Side-chain swaps in a minibinder for a Novosphingobium DUF4864 protein

The starting design was a helical minibinder of 64 residues, set against strands and loops of its target, a DUF4864 domain-containing protein from Novosphingobium. Every structure and binding outcome described here was computed rather than measured.

The target sequence: MIAALAGATSAVPAMAAAPACPGKTFDIFLAAFAANADIQRAHVADPLSSGQIDAQAQPEPRMVTSSLPRAALGFPIMPLGAERRREGLEMRTAPKGGGKFEVVLAKPDTGYQLRYQFQPVGACWQLSAMTDETM

The starting binder: MSKRRKEILKRLEKLFPNPKLLLFIEYILKKDISDEEVEEKIVDFLEEMGQSEENIEKVAEILR

Modelled complex:
Amino acid sequence: MIAALAGATSAVPAMAAAPACPGKTFDIFLAAFAANADIQRAHVADPLSSGQIDAQAQPEPRMVTSSLPRAALGFPIMPLGAERRREGLEMRTAPKGGGKFEVVLAKPDTGYQLRYQFQPVGACWQLSAMTDETM
Amino acid sequence: MSKRRKEILKRLEKLFPNPKLLLFIEYILKKDISDEEVEEKIVDFLEEMGQSEENIEKVAEILR
Repeated sequence: MIAALAGATSAVPAMAAAPACPGKTFDIFLAAFAANADIQRAHVADPLSSGQIDAQAQPEPRMVTSSLPRAALGFPIMPLGAERRREGLEMRTAPKGGGKFEVVLAKPDTGYQLRYQFQPVGACWQLSAMTDETM
Repeated sequence: MSKRRKEILKRLEKLFPNPKLLLFIEYILKKDISDEEVEEKIVDFLEEMGQSEENIEKVAEILR
């Protein structure tokens, strides 16, 4: 009688080990994040705060924020290096206090603009919000 | 909406073609409000949106 060996497939819930941080400073982290869609996927909040113009908003069109689960996100969520070079995108970074950083991608002389907010998570960062500010 | 305001919308559409933004701009341009209030409302929205001062000024110049 060997019933005690029911091979419970490991039912470890979706508790993956914390992803390795690709950088000790935000600049090093951001360089890796912006270059690799898998790093982006590993370092995004679930859910992600996503902002855009809602043309159907009442009483009038306005900026709105939505919570998007990670499964609903497309990657790369930040254009990768080849696309940024091809499209002439400029990247600017600013600290926001509390270990937070803001990154803006913009195409000069156009209305194209994406804004990314990063928050500290342990000794690393994760994308916490994205806003499409394109005109 | 006045002929002047229709021409403004066409100019903005050529420069900044985001249809969601243009719906907001058209909504404001259709209001029975002064040209100064139109500019204030559109500029305030673009500032809240987070756009650059350069792009906001391009819009403001067209509104004048």

Much of the interface gathered around two target residues, Ile53 on a strand and Met135 at the end of the chain. The binder's Phe16, Asn18, Leu21, Leu46, Gln51 and Asn55 surrounded Met135, while its Lys20, Leu21, Phe45 and Met49 lay against Ile53. Hydrogen bonds accompanied this packing, including those from the backbone of binder Gly50 to target Gln113 and Arg115. Each mutant was made by swapping binder residues in the running best, initially this design, and was compared with it.

The first mutant combined Pro17Lys and Phe24Gln, and predicted binding was far weaker. Pro17, in a binder loop, had grazed target Met135, and Phe24, on helix 2, had rested on target Pro61. The mutant could not be placed reliably, so its new contacts were unknown. A looser loop or a polar amide facing the proline ring might have been responsible.

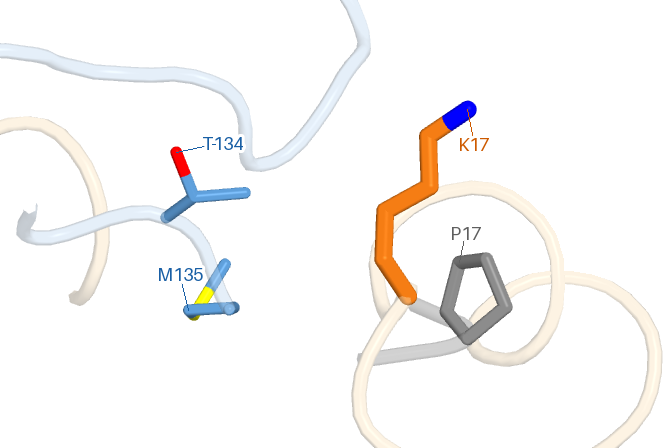
Pro17Lys near target Thr134 and Met135, with the old side chain gray, the new one orange and target residues blue. In every panel, a dashed line is a polar contact in that particular model; the text counts only contacts that most of the models share.

Lys20Glu with Phe45Tyr was predicted to impair binding severely. Lys20, on helix 2, had hydrogen-bonded to target Gln52 and touched Ile53 and Ala55, while Phe45, on helix 3, had covered target Ile53, Arg62 and Met63. No dependable pose emerged to show whether the reversed charge or the added hydroxyl was the problem.

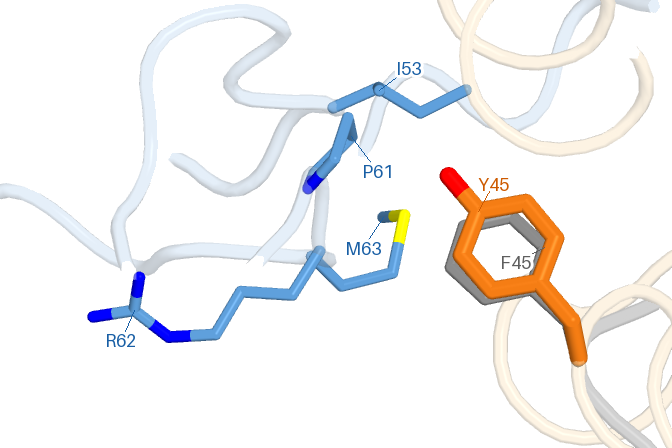
Phe45Tyr, overlaid on the earlier pose, with target Ile53, Pro61, Arg62 and Met63.

With Phe16Val and Phe45Ala, the modelled interaction got much weaker. Phe16 had reached from its loop to target Gly111 and Met135, so this pair removed a ring from each main hydrophobic patch. Lost packing was a plausible cause, although the new arrangement was uncertain.

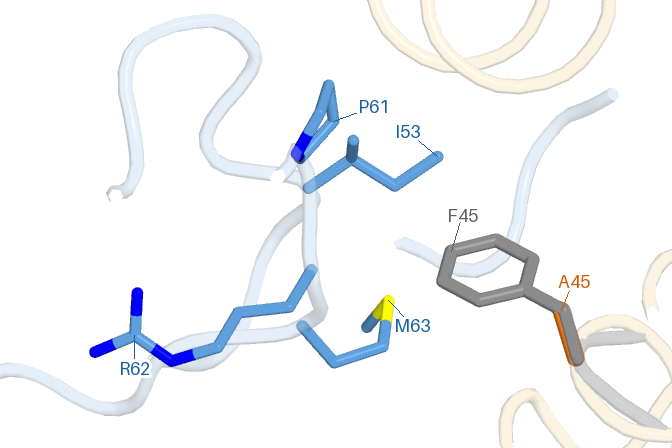
Phe45Ala, laid onto the earlier pose, beside target Ile53, Pro61, Arg62 and Met63.

Next came Phe24Met and Glu54Asp, which were predicted to diminish binding greatly. A flexible chain replaced the ring on target Pro61, and the acid on helix 4 became shorter while keeping the negative charge that had sat near target Asp109. Both swaps were chemically mild, and without a trustworthy pose the contacts did not explain the loss.

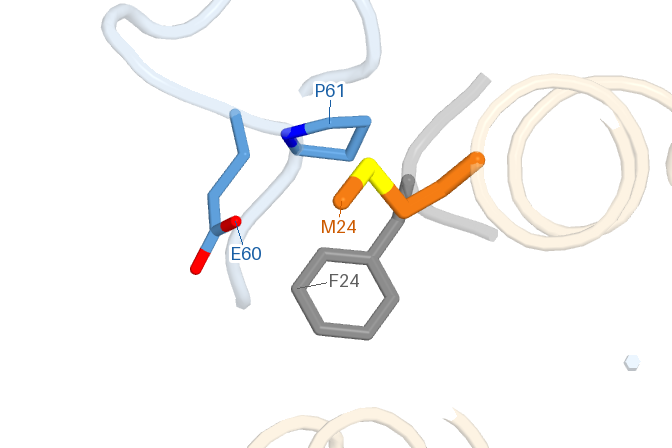
Phe24Met beside target Glu60 and Pro61.

The single swap Lys41Tyr made predicted binding far weaker. Lys41, on helix 3, had made no consistent contact with the target, yet the mutant had no well-defined placement. An effect on the binder's own fold or charge was possible, but the interface offered no explanation.

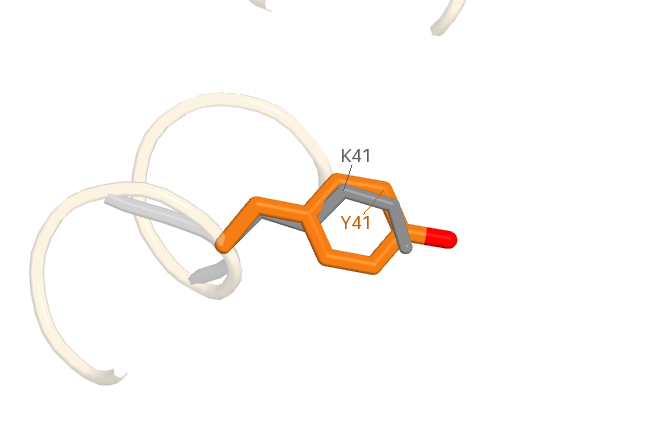
Lys41Tyr, overlaid on the earlier pose, with no target residue near enough to draw.

Phe16His together with Asn18Tyr was predicted to impair binding heavily. In the same loop as Phe16, Asn18 had hydrogen-bonded to the backbone of target Thr134 and nestled against Thr134 and Met135. The new contacts were unresolved, but tyrosine may have been too bulky to keep that bond, and histidine too polar to replace phenylalanine.

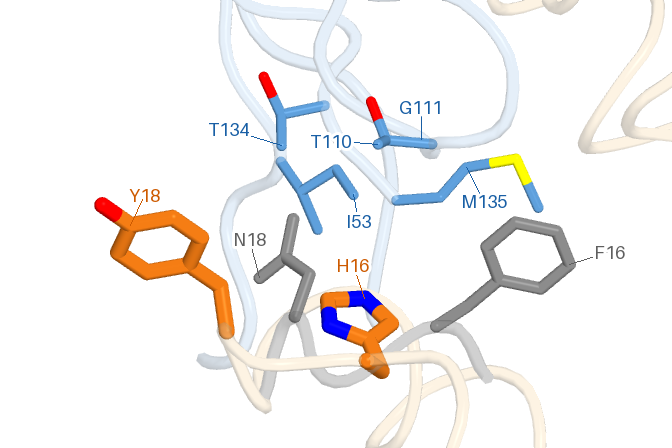
Asn18Tyr and Phe16His, laid onto the earlier pose, among target Ile53, Thr110, Gly111, Thr134 and Met135.

For Leu21Glu with Gln51Met, the modelled interaction became much weaker. Leu21, on helix 2, had bridged target Ile53 and Met135, and the binder's loop residue Gln51 had hydrogen-bonded to the backbones of target Gly111 and Glu133. Burying a charge is generally costly, and methionine cannot replace an amide's hydrogen bonds. Either could explain why no clear pose was found.

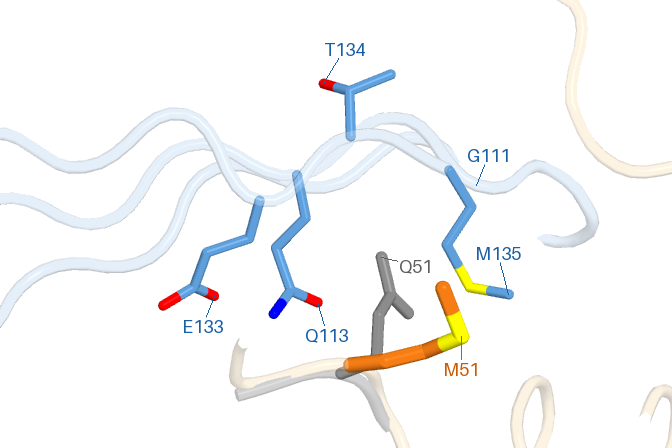
Gln51Met, superposed on the earlier pose, with target Gly111, Gln113, Glu133, Thr134 and Met135.

Another mutant carried Tyr27Arg and Val59Phe, and its predicted binding was far weaker. Tyr27, on helix 2, had lain against target Glu60 and hydrogen-bonded to it, whereas Val59, on helix 4, had only brushed target Met135. Arginine can pair with glutamate, but no reliable model supported such a pairing, and the larger ring at binder position 59 may have crowded its surroundings.

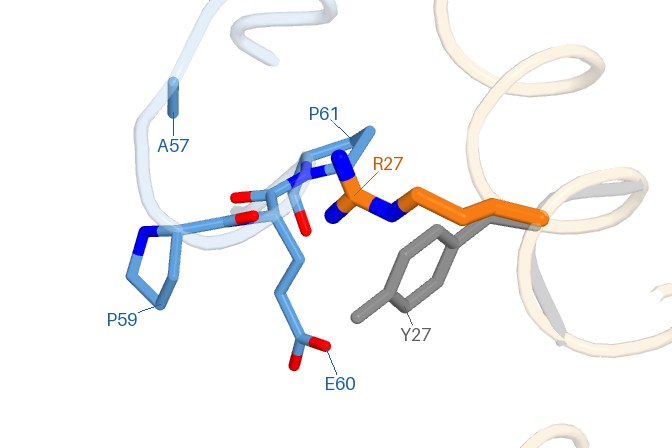
Tyr27Arg, overlaid on the earlier pose, near target Ala57, Pro59, Glu60 and Pro61.

Pairing Phe16His with Lys58Gln was predicted to diminish binding sharply. Lys58, on helix 4, had made only glancing contact with target Asp109. With the mutant's placement in doubt, both poorer packing at binder position 16 and a lost charge attraction remained possible causes.

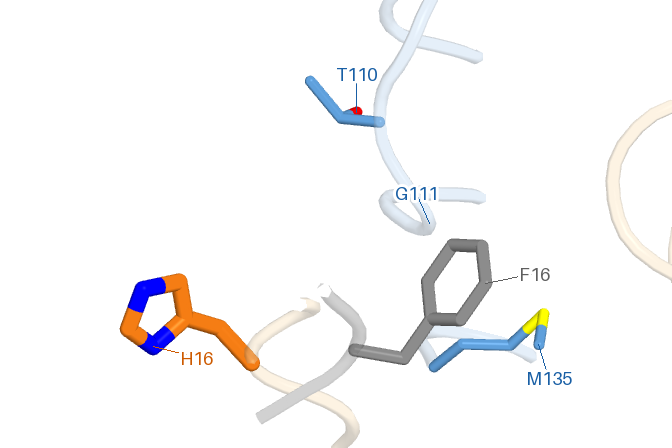
Phe16His, laid onto the earlier pose, beside target Thr110, Gly111 and Met135.

Pro17Ile and Lys58Arg left the modelled interaction much weaker. The original residues had merely skimmed target Met135 and Asp109, respectively, and their replacements could not be located with confidence. Since arginine kept the charge, one inference was that proline helped shape the binder's loop, though neither swap was tested alone.

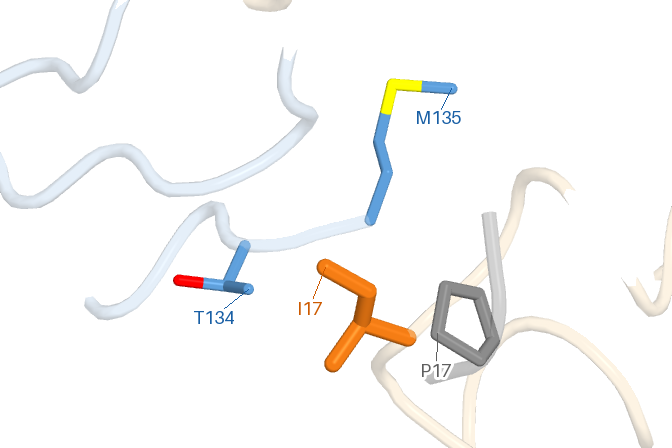
Pro17Ile, superposed on the earlier pose, near target Thr134 and Met135.

With Phe16Val and Lys20Thr, predicted binding was far weaker. Both swaps introduced short, branched side chains. Valine may have fallen short of target Gly111 and Met135, and threonine of target Gln52, but the pose was too uncertain to tell.

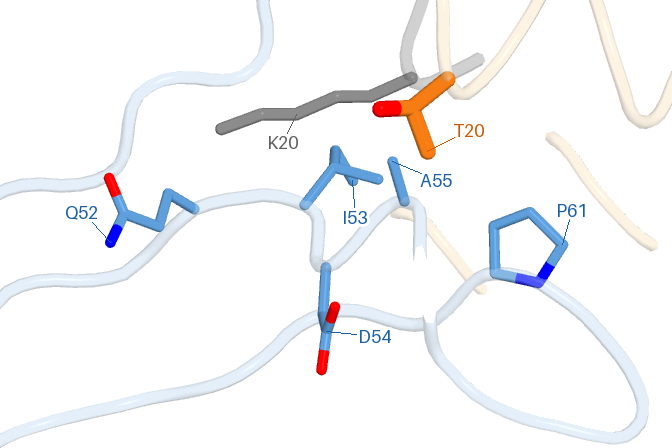
Lys20Thr with target Gln52, Ile53, Asp54, Ala55 and Pro61.

The combination of Lys20Ile and Met49Ile was predicted to impair binding greatly. Met49, on helix 3, had stretched across target Ile53, Met63, Glu133 and Thr134. Isoleucine is also hydrophobic, but may have lacked the reach and flexibility for that site, and at binder position 20 it offered no side-chain hydrogen bond to target Gln52. No settled pose was available to check either idea.

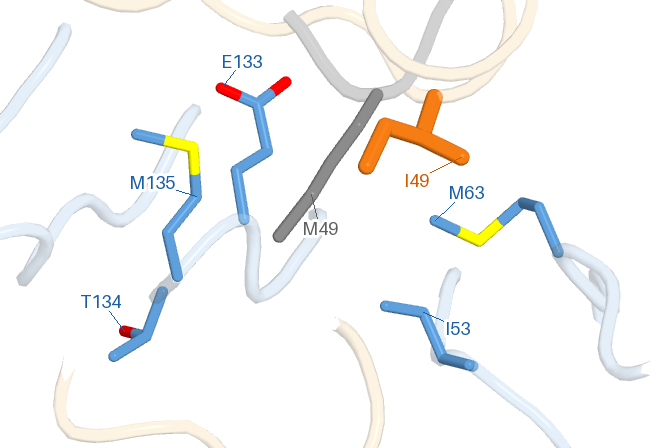
Met49Ile among target Ile53, Met63, Glu133, Thr134 and Met135.

When Met49Ser was combined with Lys58Arg, the modelled interaction got far weaker. A small, polar serine would probably leave target Ile53 and Met63 less well covered. The new contacts were unknown, however, and a contribution from the arginine could not be excluded.

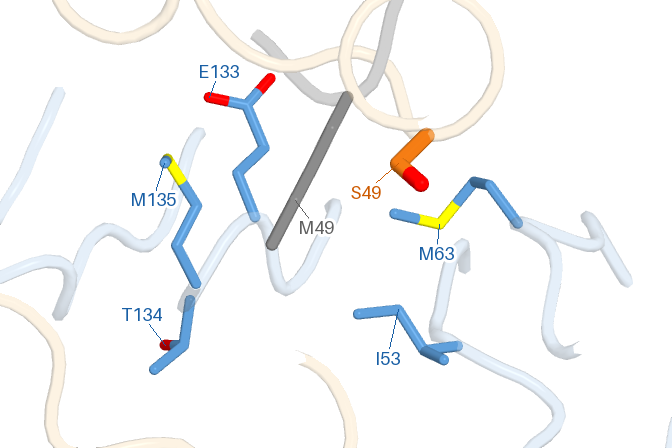
Met49Ser with target Ile53, Met63, Glu133, Thr134 and Met135.

Val59Ile alone was predicted to diminish binding severely. One extra carbon, at a position that had scarcely met target Met135, left the binder without a dependable pose. So faint a contact did not explain the result, although tight space around binder Val59 would fit both this mutant and the one containing Val59Phe.

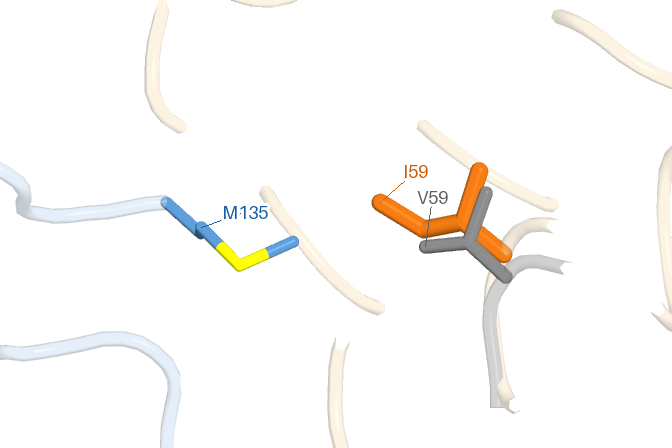
Val59Ile near target Met135.

Phe16Tyr with Lys20Gly gave much weaker predicted binding. One swap added a hydroxyl to the ring beside target Gly111 and Met135, and the other removed the side chain that had met target Gln52, Ile53 and Ala55. Glycine also tends to destabilize helices, but the uncertain model could not separate these effects.

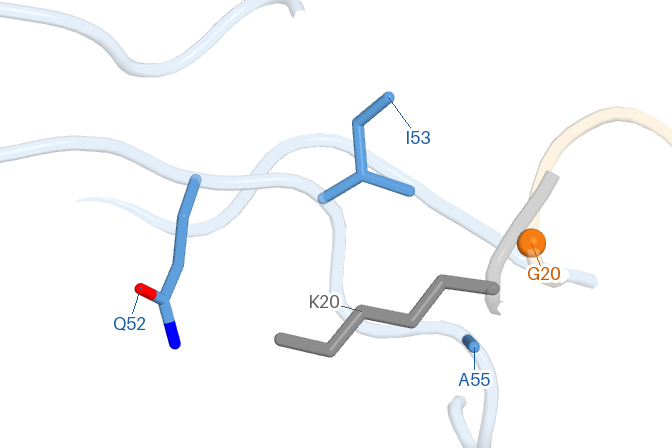
Lys20Gly beside target Gln52, Ile53 and Ala55.

Tyr27Arg on its own was predicted to impair binding. No convincing pose showed a salt bridge replacing tyrosine's packing and hydrogen bond with target Glu60, so an opposite charge was apparently no substitute for the ring. The loss was smaller than when Val59Phe came with it, suggesting that Val59Phe had done harm of its own.

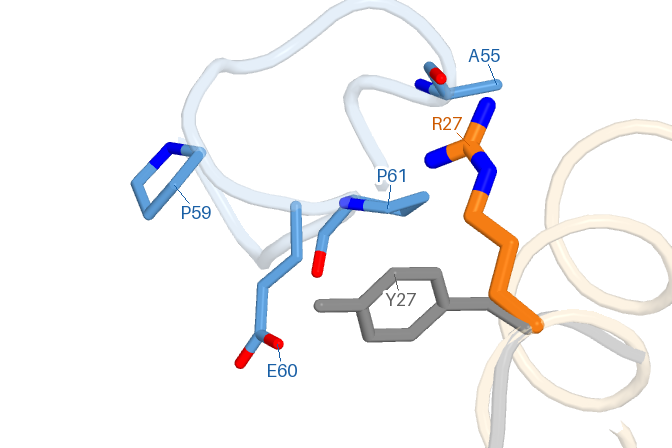
Tyr27Arg, overlaid on the earlier pose, with target Ala55, Pro59, Glu60 and Pro61.

Next came Leu23Ala and Glu40Lys, which were predicted to boost binding greatly. On helix 2, alanine only brushed target Ala55, as leucine had, and on helix 3 neither glutamate nor lysine made a lasting target contact. The contacts therefore did not explain the gain. Alanine's preference for helices or the shift in surface charge might have helped, but neither swap could be credited separately. Both were carried forward in the new running best.

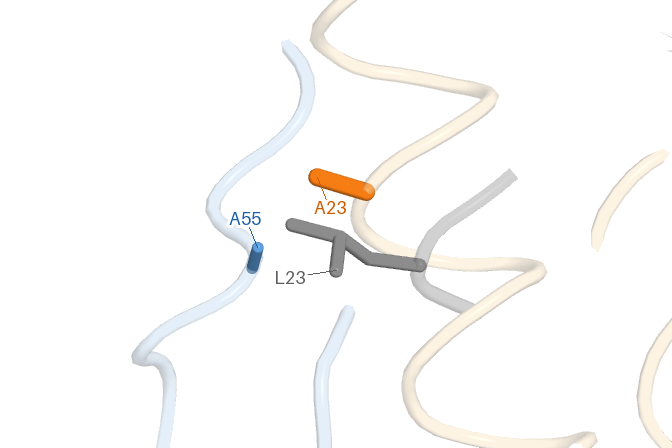
Leu23Ala near target Ala55.

On that background, Phe24Leu made the modelled interaction stronger. Leucine rested on target Pro61 as phenylalanine had, while binder Phe45 lost its contact with target Arg62. A compact, branched hydrophobic side chain may have suited the proline better. Glutamine and methionine here had each come with a second swap and on the earlier background, so they were not clean comparisons. Phe24Leu was kept.

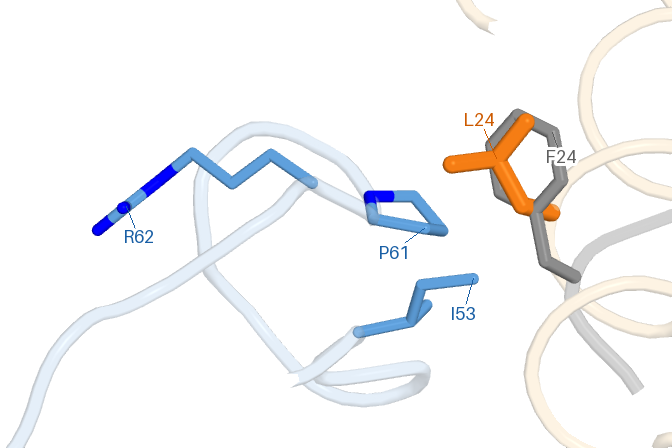
Phe24Leu with target Ile53, Pro61 and Arg62.

The best design overall thus carried Leu23Ala, Phe24Leu and Glu40Lys. Its interface was modelled with confidence, and its predicted binding was far stronger than that of the starting design. Most original contacts persisted, although binder Tyr27 now lay against target Glu60 and Pro61 without its hydrogen bond.

The final sequence: MSKRRKEILKRLEKLFPNPKLLALIEYILKKDISDEEVEKKIVDFLEEMGQSEENIEKVAEILR

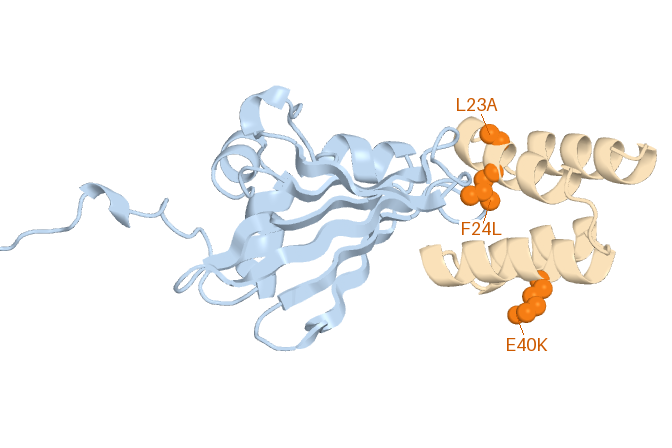
The whole final complex, with the target pale blue, the binder pale orange and the side chains from Leu23Ala, Phe24Leu and Glu40Lys as orange spheres.

So what did this target want from a binder? The predictions favored hydrophobic cover over its Ile53, Met63 and Met135, supplied by the binder's aromatic Phe16 and Phe45, aliphatic Leu21 and Leu46, and flexible Met49. Around them, the amides of binder Asn18, Gln51 and Asn55 bonded to the target's backbone, binder Lys20 reached target Gln52, and the backbone of binder Gly50 met target Gln113 and Arg115. These binder positions were changed only in pairs or not at all, so their individual importance remained an inference.

Single swaps spoke more directly, favoring leucine over phenylalanine at binder position 24, tyrosine over arginine at 27, lysine over tyrosine at 41 and valine over isoleucine at 59. The binder's Ala23 and Lys40 were favored as a pair. With less certainty, the predictions argued against replacing its Pro17 or Lys20, giving up its hydrogen-bonding amides, or making its central hydrophobic side chains smaller or more polar.